Nanobody variants against an Asgard helical protein

The surface this nanobody covers is made of helices and loops, with exposed aromatic rings lying among charged side chains, many of them acidic. It belongs to an alpha helical domain-containing protein from the Asgard group, and the sequence shown may be one domain of that protein.

Target sequence: MTGIDSDSRIIFAEGITKYFTELVKSKRIPLTLNRPKIQSRISEINSKLMSLKWSYKPLEQILHSKDLRDIEISAKDIFDSFPEKWDEILSTRGIEGKNTSAILVFIRDFFYRLRERLTNGFSDDFADAIDILCGEVLSVENLDQKNWKCLVTDGVARYHVATNIAGLKKGDIVPIAKLPSQIIHGVHSEGMFLGSPDPSKYSSDDVGKRPELTDKELGQARGILERYFTGKK

Starting nanobody sequence: EVQLVESGGGLVQPGRSLTLSCAASGFLKNVLWMGWYRQAPGKQRELVAAINDGKSFYADSVKGRFTISRDNAKNSIYLQMNSLRPEDTALYYCARLLITSGRLKYVWGQGTQVTVSS

Backbone model:
Amino acid sequence: MTGIDSDSRIIFAEGITKYFTELVKSKRIPLTLNRPKIQSRISEINSKLMSLKWSYKPLEQILHSKDLRDIEISAKDIFDSFPEKWDEILSTRGIEGKNTSAILVFIRDFFYRLRERLTNGFSDDFADAIDILCGEVLSVENLDQKNWKCLVTDGVARYHVATNIAGLKKGDIVPIAKLPSQIIHGVHSEGMFLGSPDPSKYSSDDVGKRPELTDKELGQARGILERYFTGKK
Amino acid sequence: EVQLVESGGGLVQPGRSLTLSCAASGFLKNVLWMGWYRQAPGKQRELVAAINDGKSFYADSVKGRFTISRDNAKNSIYLQMNSLRPEDTALYYCARLLITSGRLKYVWGQGTQVTVSS
């Protein structure tokens, strides 16, 4: 039976805090930051995640817990301490800056929505720790003969996705897994497509909604998420 | 399939010590946490102690009395239980939390009985 101690969102949160700690300690964030404060708040998040994980409380008590509230407050304190318009500043710093900005946005959004992610119950599936939804392709740019850069919207925000799927065009509706950004073929890629457009399955009405997907269709996203914990690069 | 095997349980008097051992029959990939759990009759299973990469966590009821440790060469974890109390009477399980194919899974041992009688 899946409880809080084997919940994918809590376990993924532990991986994210470790990654965030390493990111802050490195010089890969080219911003003036209050690093001692940020490191202190990340440490508090980690401590509260441990307390939640081993509390064995039922879902309703977790959703109303002080520990979960403290995680939210600590995450807010971190990102409120960043320079004004930090995401815009980073976006002017070439591909590395854009990639770093996308990673920080992913981390922020993960923690800001952690409570929301838990409301549907505990889950042992890492596909439930991230956002999987239909996106609309807004543009397609060739990178080379086998690779493309797509701009995609979920109806709220826009994302770049590098892909080897040929034949995508503006207006296509395609399932996307949102992932921590990586530089792939010289492009910061904020996710991956989980299949091809299929007008019999996906229409513009589905944009921003989670599609029904098979275990096979989810397999690549699950594999990438698993690597966050195995050390394999 | 890898199996976990506990040993070291028994009947002891209050205030005495026991060491529990848990050996794995083979190598388990992608282990995130390892731990000792216990279940008394009519109660829910509860964490006693957990360990990963040099971090340990202990239930409040056992802090200062129990110590979890790991021996990677023997593919084993241990629970040193000191100052045992009747309330520690339970079936003790070792477990490992794995990630496989994007899913979280516990692998459990069969358990070893600890009885603290006075």

All structures here are computed, and each verdict on binding is a prediction drawn from them, not a measurement. Numbering runs sequentially along each chain and follows no antibody scheme. Each round mutates the current lead, the best design so far, beginning with the starting nanobody.

What does Gly102Ser do in the nanobody's CDR3 loop? The variant ranks lower. Serine keeps the backbone hydrogen bond to target Phe126 and adds packing against Phe126 and Arg222. However, binder Asn30, Leu32 and Leu97 lose their respective contacts with target Thr230, Phe229 and Ile11, which suggests that the added side chain shifts how the nanobody sits.

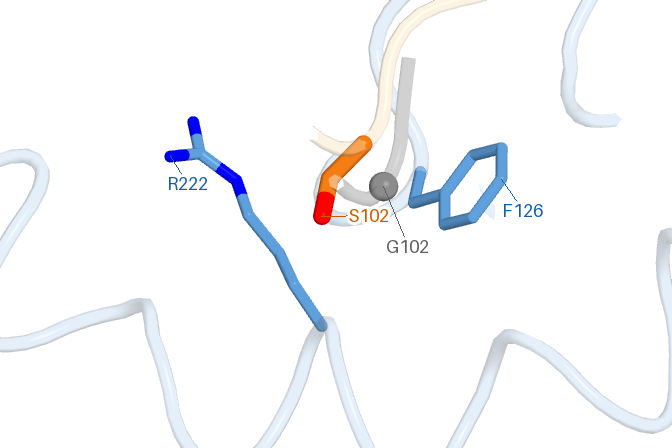
Gly102Ser beside target Phe126 and Arg222, with the old side chain in gray, the new one in orange and target residues in blue. Dashes in these pictures mark polar contacts in a single prediction; the text counts only contacts that most of the models share.

How do Leu104Met and Tyr106His fare together in CDR3? The modelled interface improves, and both enter the current lead. Methionine keeps leucine's contacts with target Ser6, Ser8, Ile11, Asp124 and Phe126. Histidine only grazes target Met1, Asp5 and Ser6, giving up tyrosine's hydrogen bond to Asp5, but binder Trp33 and Tyr37 now bond to that aspartate. This rearrangement may explain the gain, though neither mutation can be credited alone.

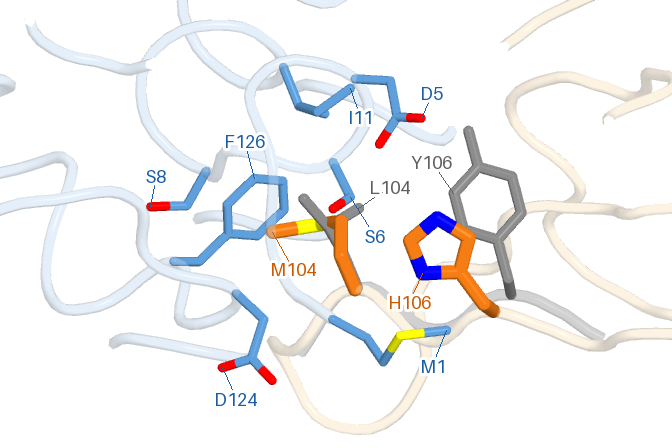
Leu104Met and Tyr106His with target Met1, Asp5, Ser6, Ser8, Ile11, Asp124 and Phe126.

What follows from Gly102His in CDR3? The predicted loss is large. In the current lead, the glycine backbone hydrogen-bonds to target Phe126 and Glu226. Histidine loses both bonds and rests against target Arg222, so its bulky ring probably keeps the loop from settling against the target backbone.

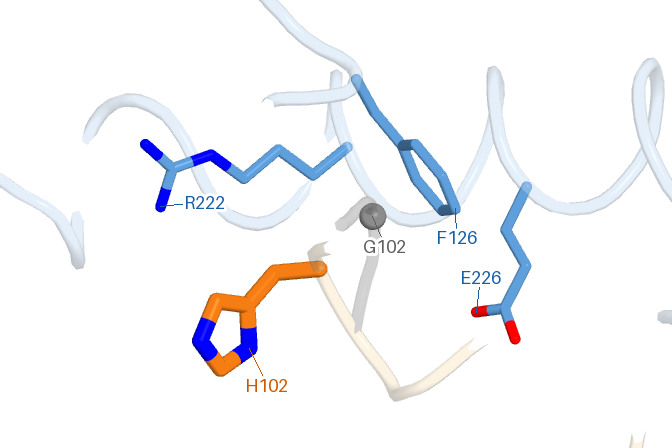
Gly102His near target Phe126, Arg222 and Glu226.

Where does Asn52Gln, in CDR2, place the design? It ranks higher and becomes the current lead. Asparagine hydrogen-bonds to target Lys53 and Trp54 and lies against the latter. Glutamine keeps the Lys53 bond and exchanges the Trp54 contacts for a hydrogen bond to target Glu14. Its extra methylene plausibly lets the amide, both a donor and an acceptor, span these oppositely charged helix residues.

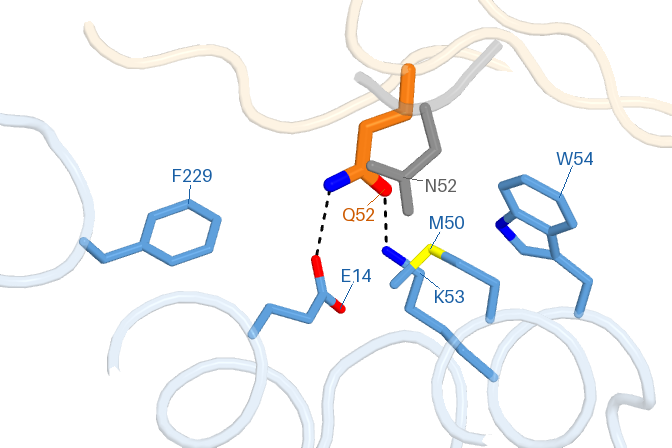
Asn52Gln among target Glu14, Met50, Lys53, Trp54 and Phe229.

How does CDR3 respond to Gly102Pro? The ranking is about the same, so glycine stays. Proline retains the backbone bond to target Phe126, loses the one to Glu226 and touches Arg222. Its constrained ring may suit the shape of this turn. Serine also keeps the Phe126 bond yet ranks lower, so that bond alone does not explain the position's preferences.

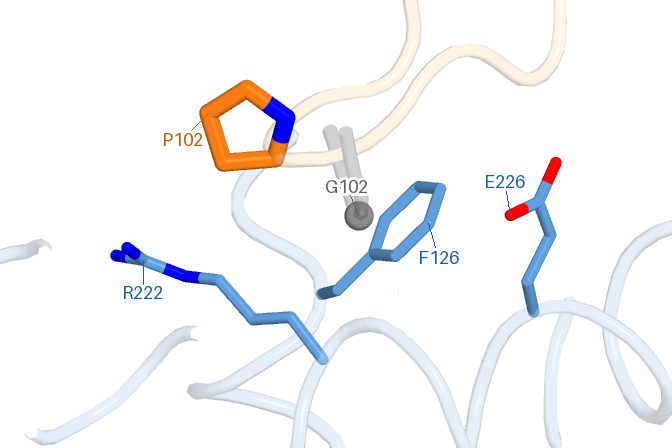
Gly102Pro with target Phe126, Arg222 and Glu226.

Does Ile99Thr in CDR3 alter the prediction? Hardly at all, and the current lead stands. Isoleucine lies against target Phe126, Glu226 and Phe229, whereas the smaller, more polar threonine reaches only Phe126. Binder Met104 picks up a contact with target Phe229, which may offset some of the lost packing.

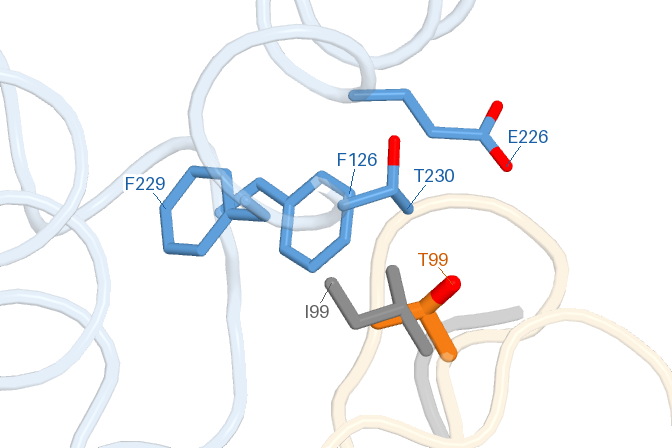
Ile99Thr beside target Phe126, Glu226, Phe229 and Thr230.

What comes of pairing Phe57Lys in CDR2 with Arg103Trp in CDR3? The modelled interface deteriorates sharply. Lysine still touches target Trp54, but offers a charged, flexible chain in place of an aromatic ring. Tryptophan lies against target Asp124, Asp125 and Arg222 and cannot form arginine's salt bridges to Asp124, Asp125 and Asp215. Either change could be costly, and this round does not separate them.

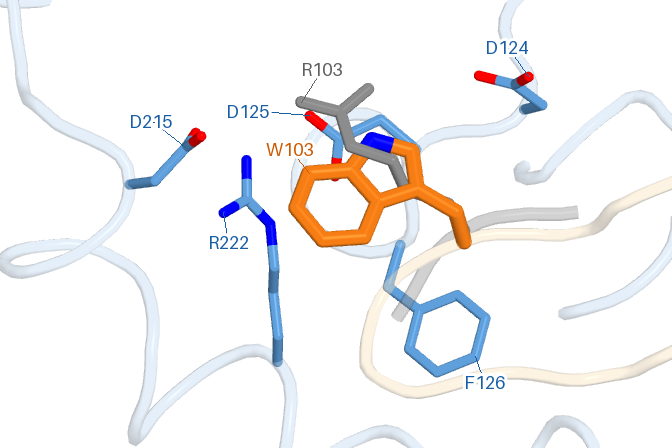
Arg103Trp with target Asp124, Asp125, Phe126, Asp215 and Arg222.

What is the effect of Trp33His in CDR1? The predicted effect is positive, and histidine joins the current lead. Like tryptophan, it touches target Asp5 and hydrogen-bonds to its backbone, and it adds packing against target Trp54. The smaller ring seems to fit better between the two while still supplying a hydrogen-bonding nitrogen.

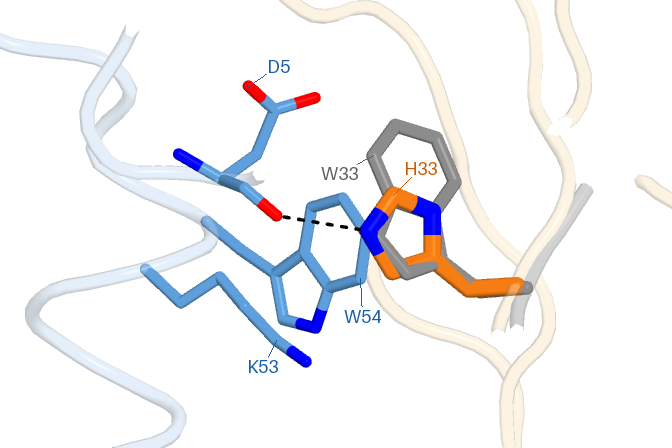
Trp33His near target Asp5, Lys53 and Trp54.

How does CDR2 take Asp53Glu together with Phe57Val? The pair brings a predicted loss. Glutamate preserves the salt bridge to target Lys18. Phenylalanine covers both Met50 and Trp54 on a target helix, while the shorter valine reaches only Trp54. Reduced hydrophobic cover is the likelier cause, although the mutations are not tested apart.

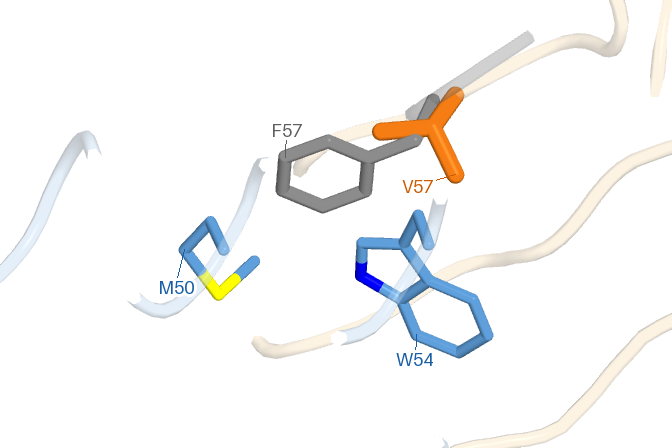
Phe57Val beside target Met50 and Trp54.

What happens with Ala50Ile in CDR2 and Ile99Phe in CDR3? This design ranks lower. Position 50 still meets target Trp54, and phenylalanine adds target Thr230 to the contacts with Phe126 and Glu226. Meanwhile, binder Ser101 and Gly102 lose their backbone hydrogen bonds to target Glu226. Extra bulk at either site may be nudging the loop out of place.

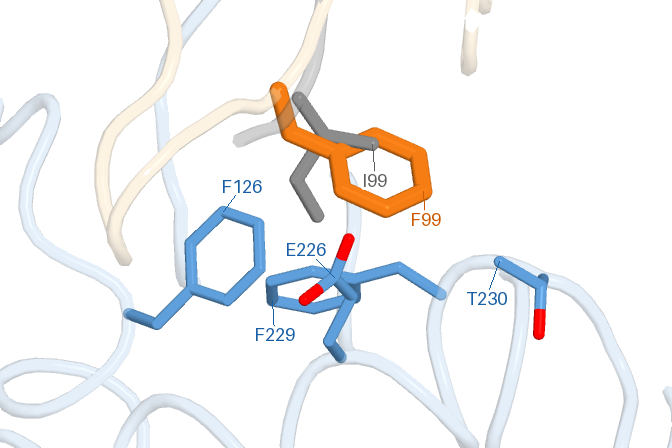
Ile99Phe with target Phe126, Glu226, Phe229 and Thr230.

Do Ser101Asp and Arg103Lys, both in CDR3, move the ranking? It stays roughly level, and neither is kept. Position 101 bonds to target Glu226 through its backbone, which aspartate does too. Lysine remains against target Asp125 and near the like-charged Arg222, but loses the salt bridges to Asp124, Asp125 and Asp215. Those bridges may contribute less than their appearance suggests.

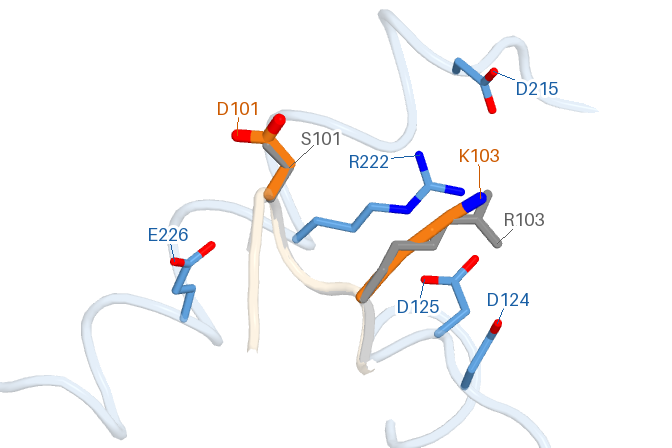
Ser101Asp and Arg103Lys among target Asp124, Asp125, Asp215, Arg222 and Glu226.

What does Phe57Leu do on its own in CDR2? Its predicted effect is negative. Leucine touches target Met50 and Trp54 just as phenylalanine does, so the list of partners does not explain the result. A flat aromatic ring may fit against methionine and tryptophan better than a branched aliphatic chain can.

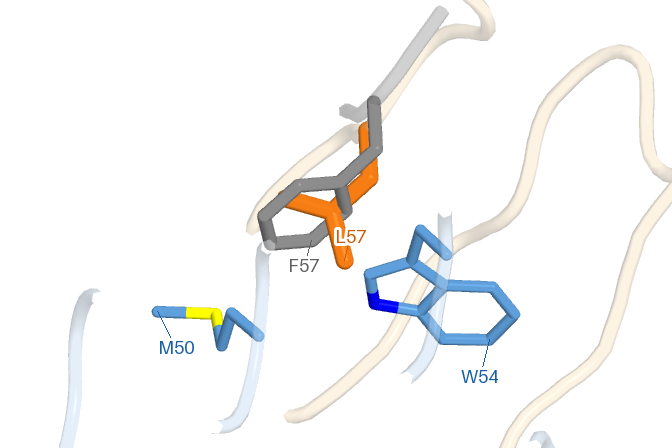
Phe57Leu next to target Met50 and Trp54.

How does Asp53Ser in CDR2 combine with Arg103Lys in CDR3? The prediction is essentially unchanged, as is the current lead. Serine gives up the salt bridge to target Lys18 and finds no lasting partner, while lysine again lacks arginine's bridges to the target aspartates. Such charge pairs may yield little net benefit because forming them means shedding water.

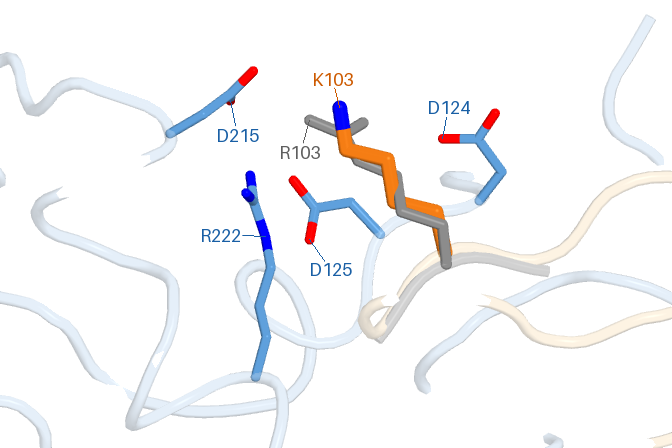
Arg103Lys near target Asp124, Asp125, Asp215 and Arg222.

What about Met34Glu in CDR1 with Met104Pro in CDR3? The variant ranks about level and is not carried forward. Neither residue at position 34 has a stable target contact. Proline keeps the packing against target Ser8, Ile11, Asp124 and Phe126 but, having no amide hydrogen, loses the backbone bond to Asp124. New contacts from binder Leu97 to target Ile11, and from binder Arg103 and Lys105 to target Asp124, may compensate.

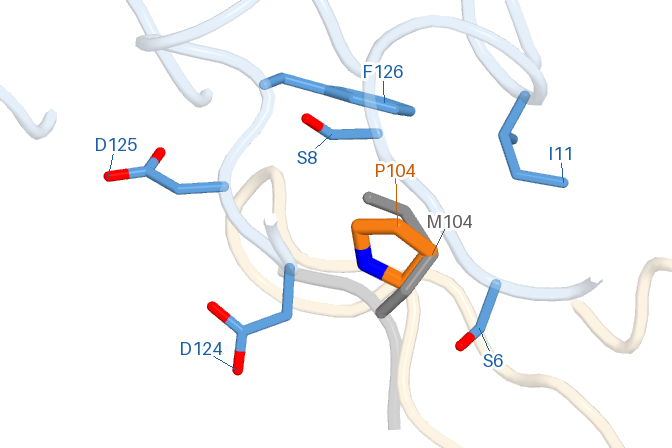
Met104Pro with target Ser6, Ser8, Ile11, Asp124, Asp125 and Phe126.

Does Thr100Lys in CDR3 make a difference? The predicted effect is neutral, and threonine remains. Both side chains only brush target Glu226. The added positive charge forms no salt bridge, despite having an acidic neighbour.

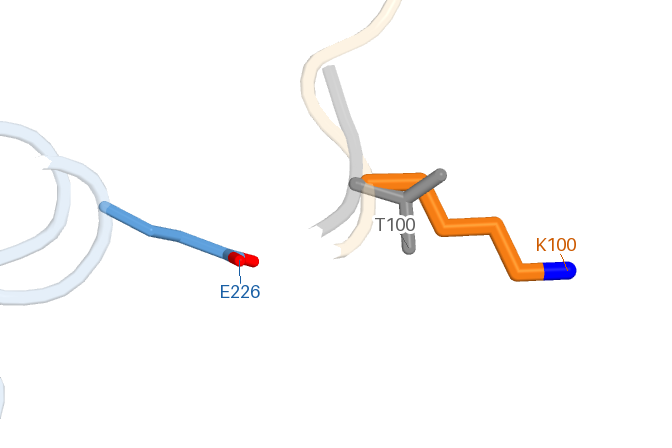
Thr100Lys beside target Glu226.

Where does Ile99Met in CDR3 rank? It comes out about even with the current lead, which keeps isoleucine. Methionine meets the same target residues, Phe126 and Glu226. Taken with the threonine result, this suggests that the site accepts several side chains of moderate size.

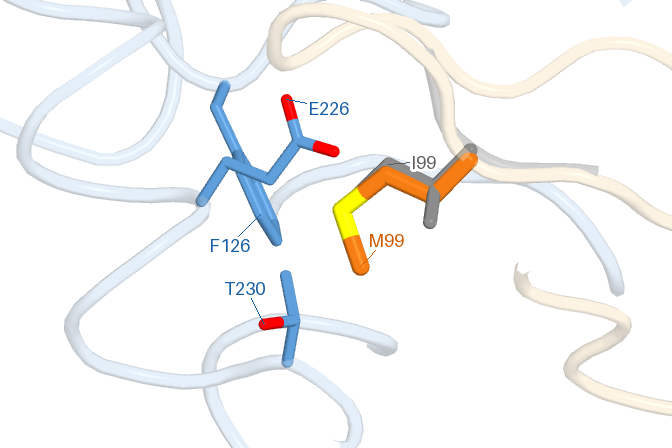
Ile99Met near target Phe126, Glu226 and Thr230.

What results from Phe57Tyr in CDR2? The modelled interface holds steady, and phenylalanine is retained. Tyrosine covers target Met50 and Trp54 in the same way, and its hydroxyl gains no hydrogen bond. Since leucine ranks lower here, the aromatic ring appears to be what matters.

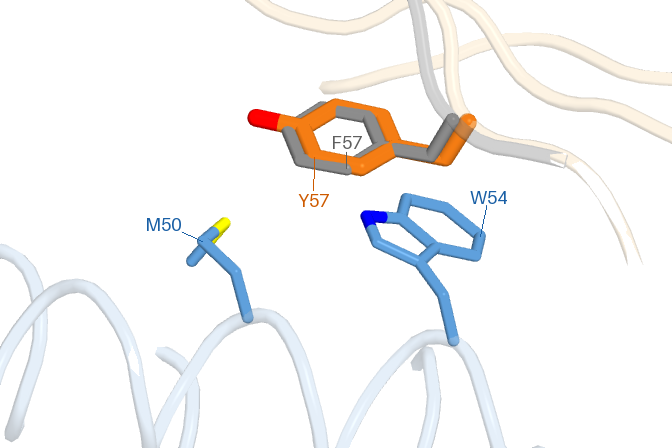
Phe57Tyr with target Met50 and Trp54.

The best design overall carries Trp33His, Asn52Gln, Leu104Met and Tyr106His. It ranks far higher than the start, and its interface is predicted with confidence.

Final nanobody sequence: EVQLVESGGGLVQPGRSLTLSCAASGFLKNVLHMGWYRQAPGKQRELVAAIQDGKSFYADSVKGRFTISRDNAKNSIYLQMNSLRPEDTALYYCARLLITSGRMKHVWGQGTQVTVSS

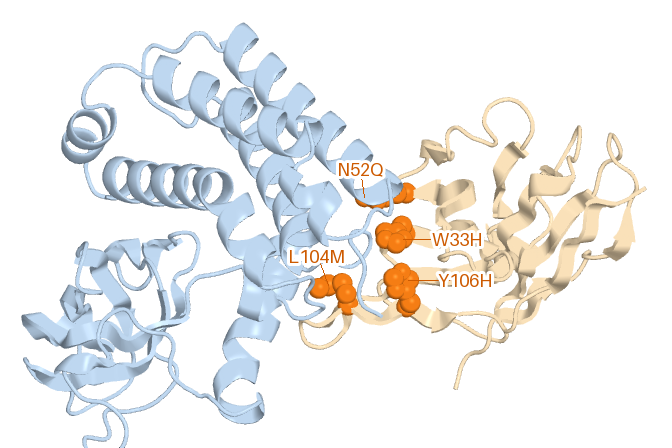
The whole final complex, with the target in pale blue, the binder in pale orange and side chains that differ from the start as orange spheres.

Against this target, the predictions favor close packing around its Met50 and Trp54, with an aromatic ring at binder position 57 and with binder His33, Leu47 and Ala50 gathered on the tryptophan. They prefer glutamine to asparagine at position 52, linking target Glu14 and Lys53. In the top design, target Asp5 is held by hydrogen bonds from binder His33, Tyr37 and His106.

In CDR3, the predictions favor a backbone that lies along target Asp124 and Phe126, with glycine or proline at position 102, a nonpolar side chain such as methionine at 104 and a medium-sized one at 99. The salt bridges from binder positions 53 and 103 appear dispensable, and lysine is tolerated at 100 and 103. The changes to avoid are serine and especially histidine at 102, and loss of the ring at 57. Added bulk at 50, 99 or 103 also calls for caution, though that evidence comes only from paired mutations.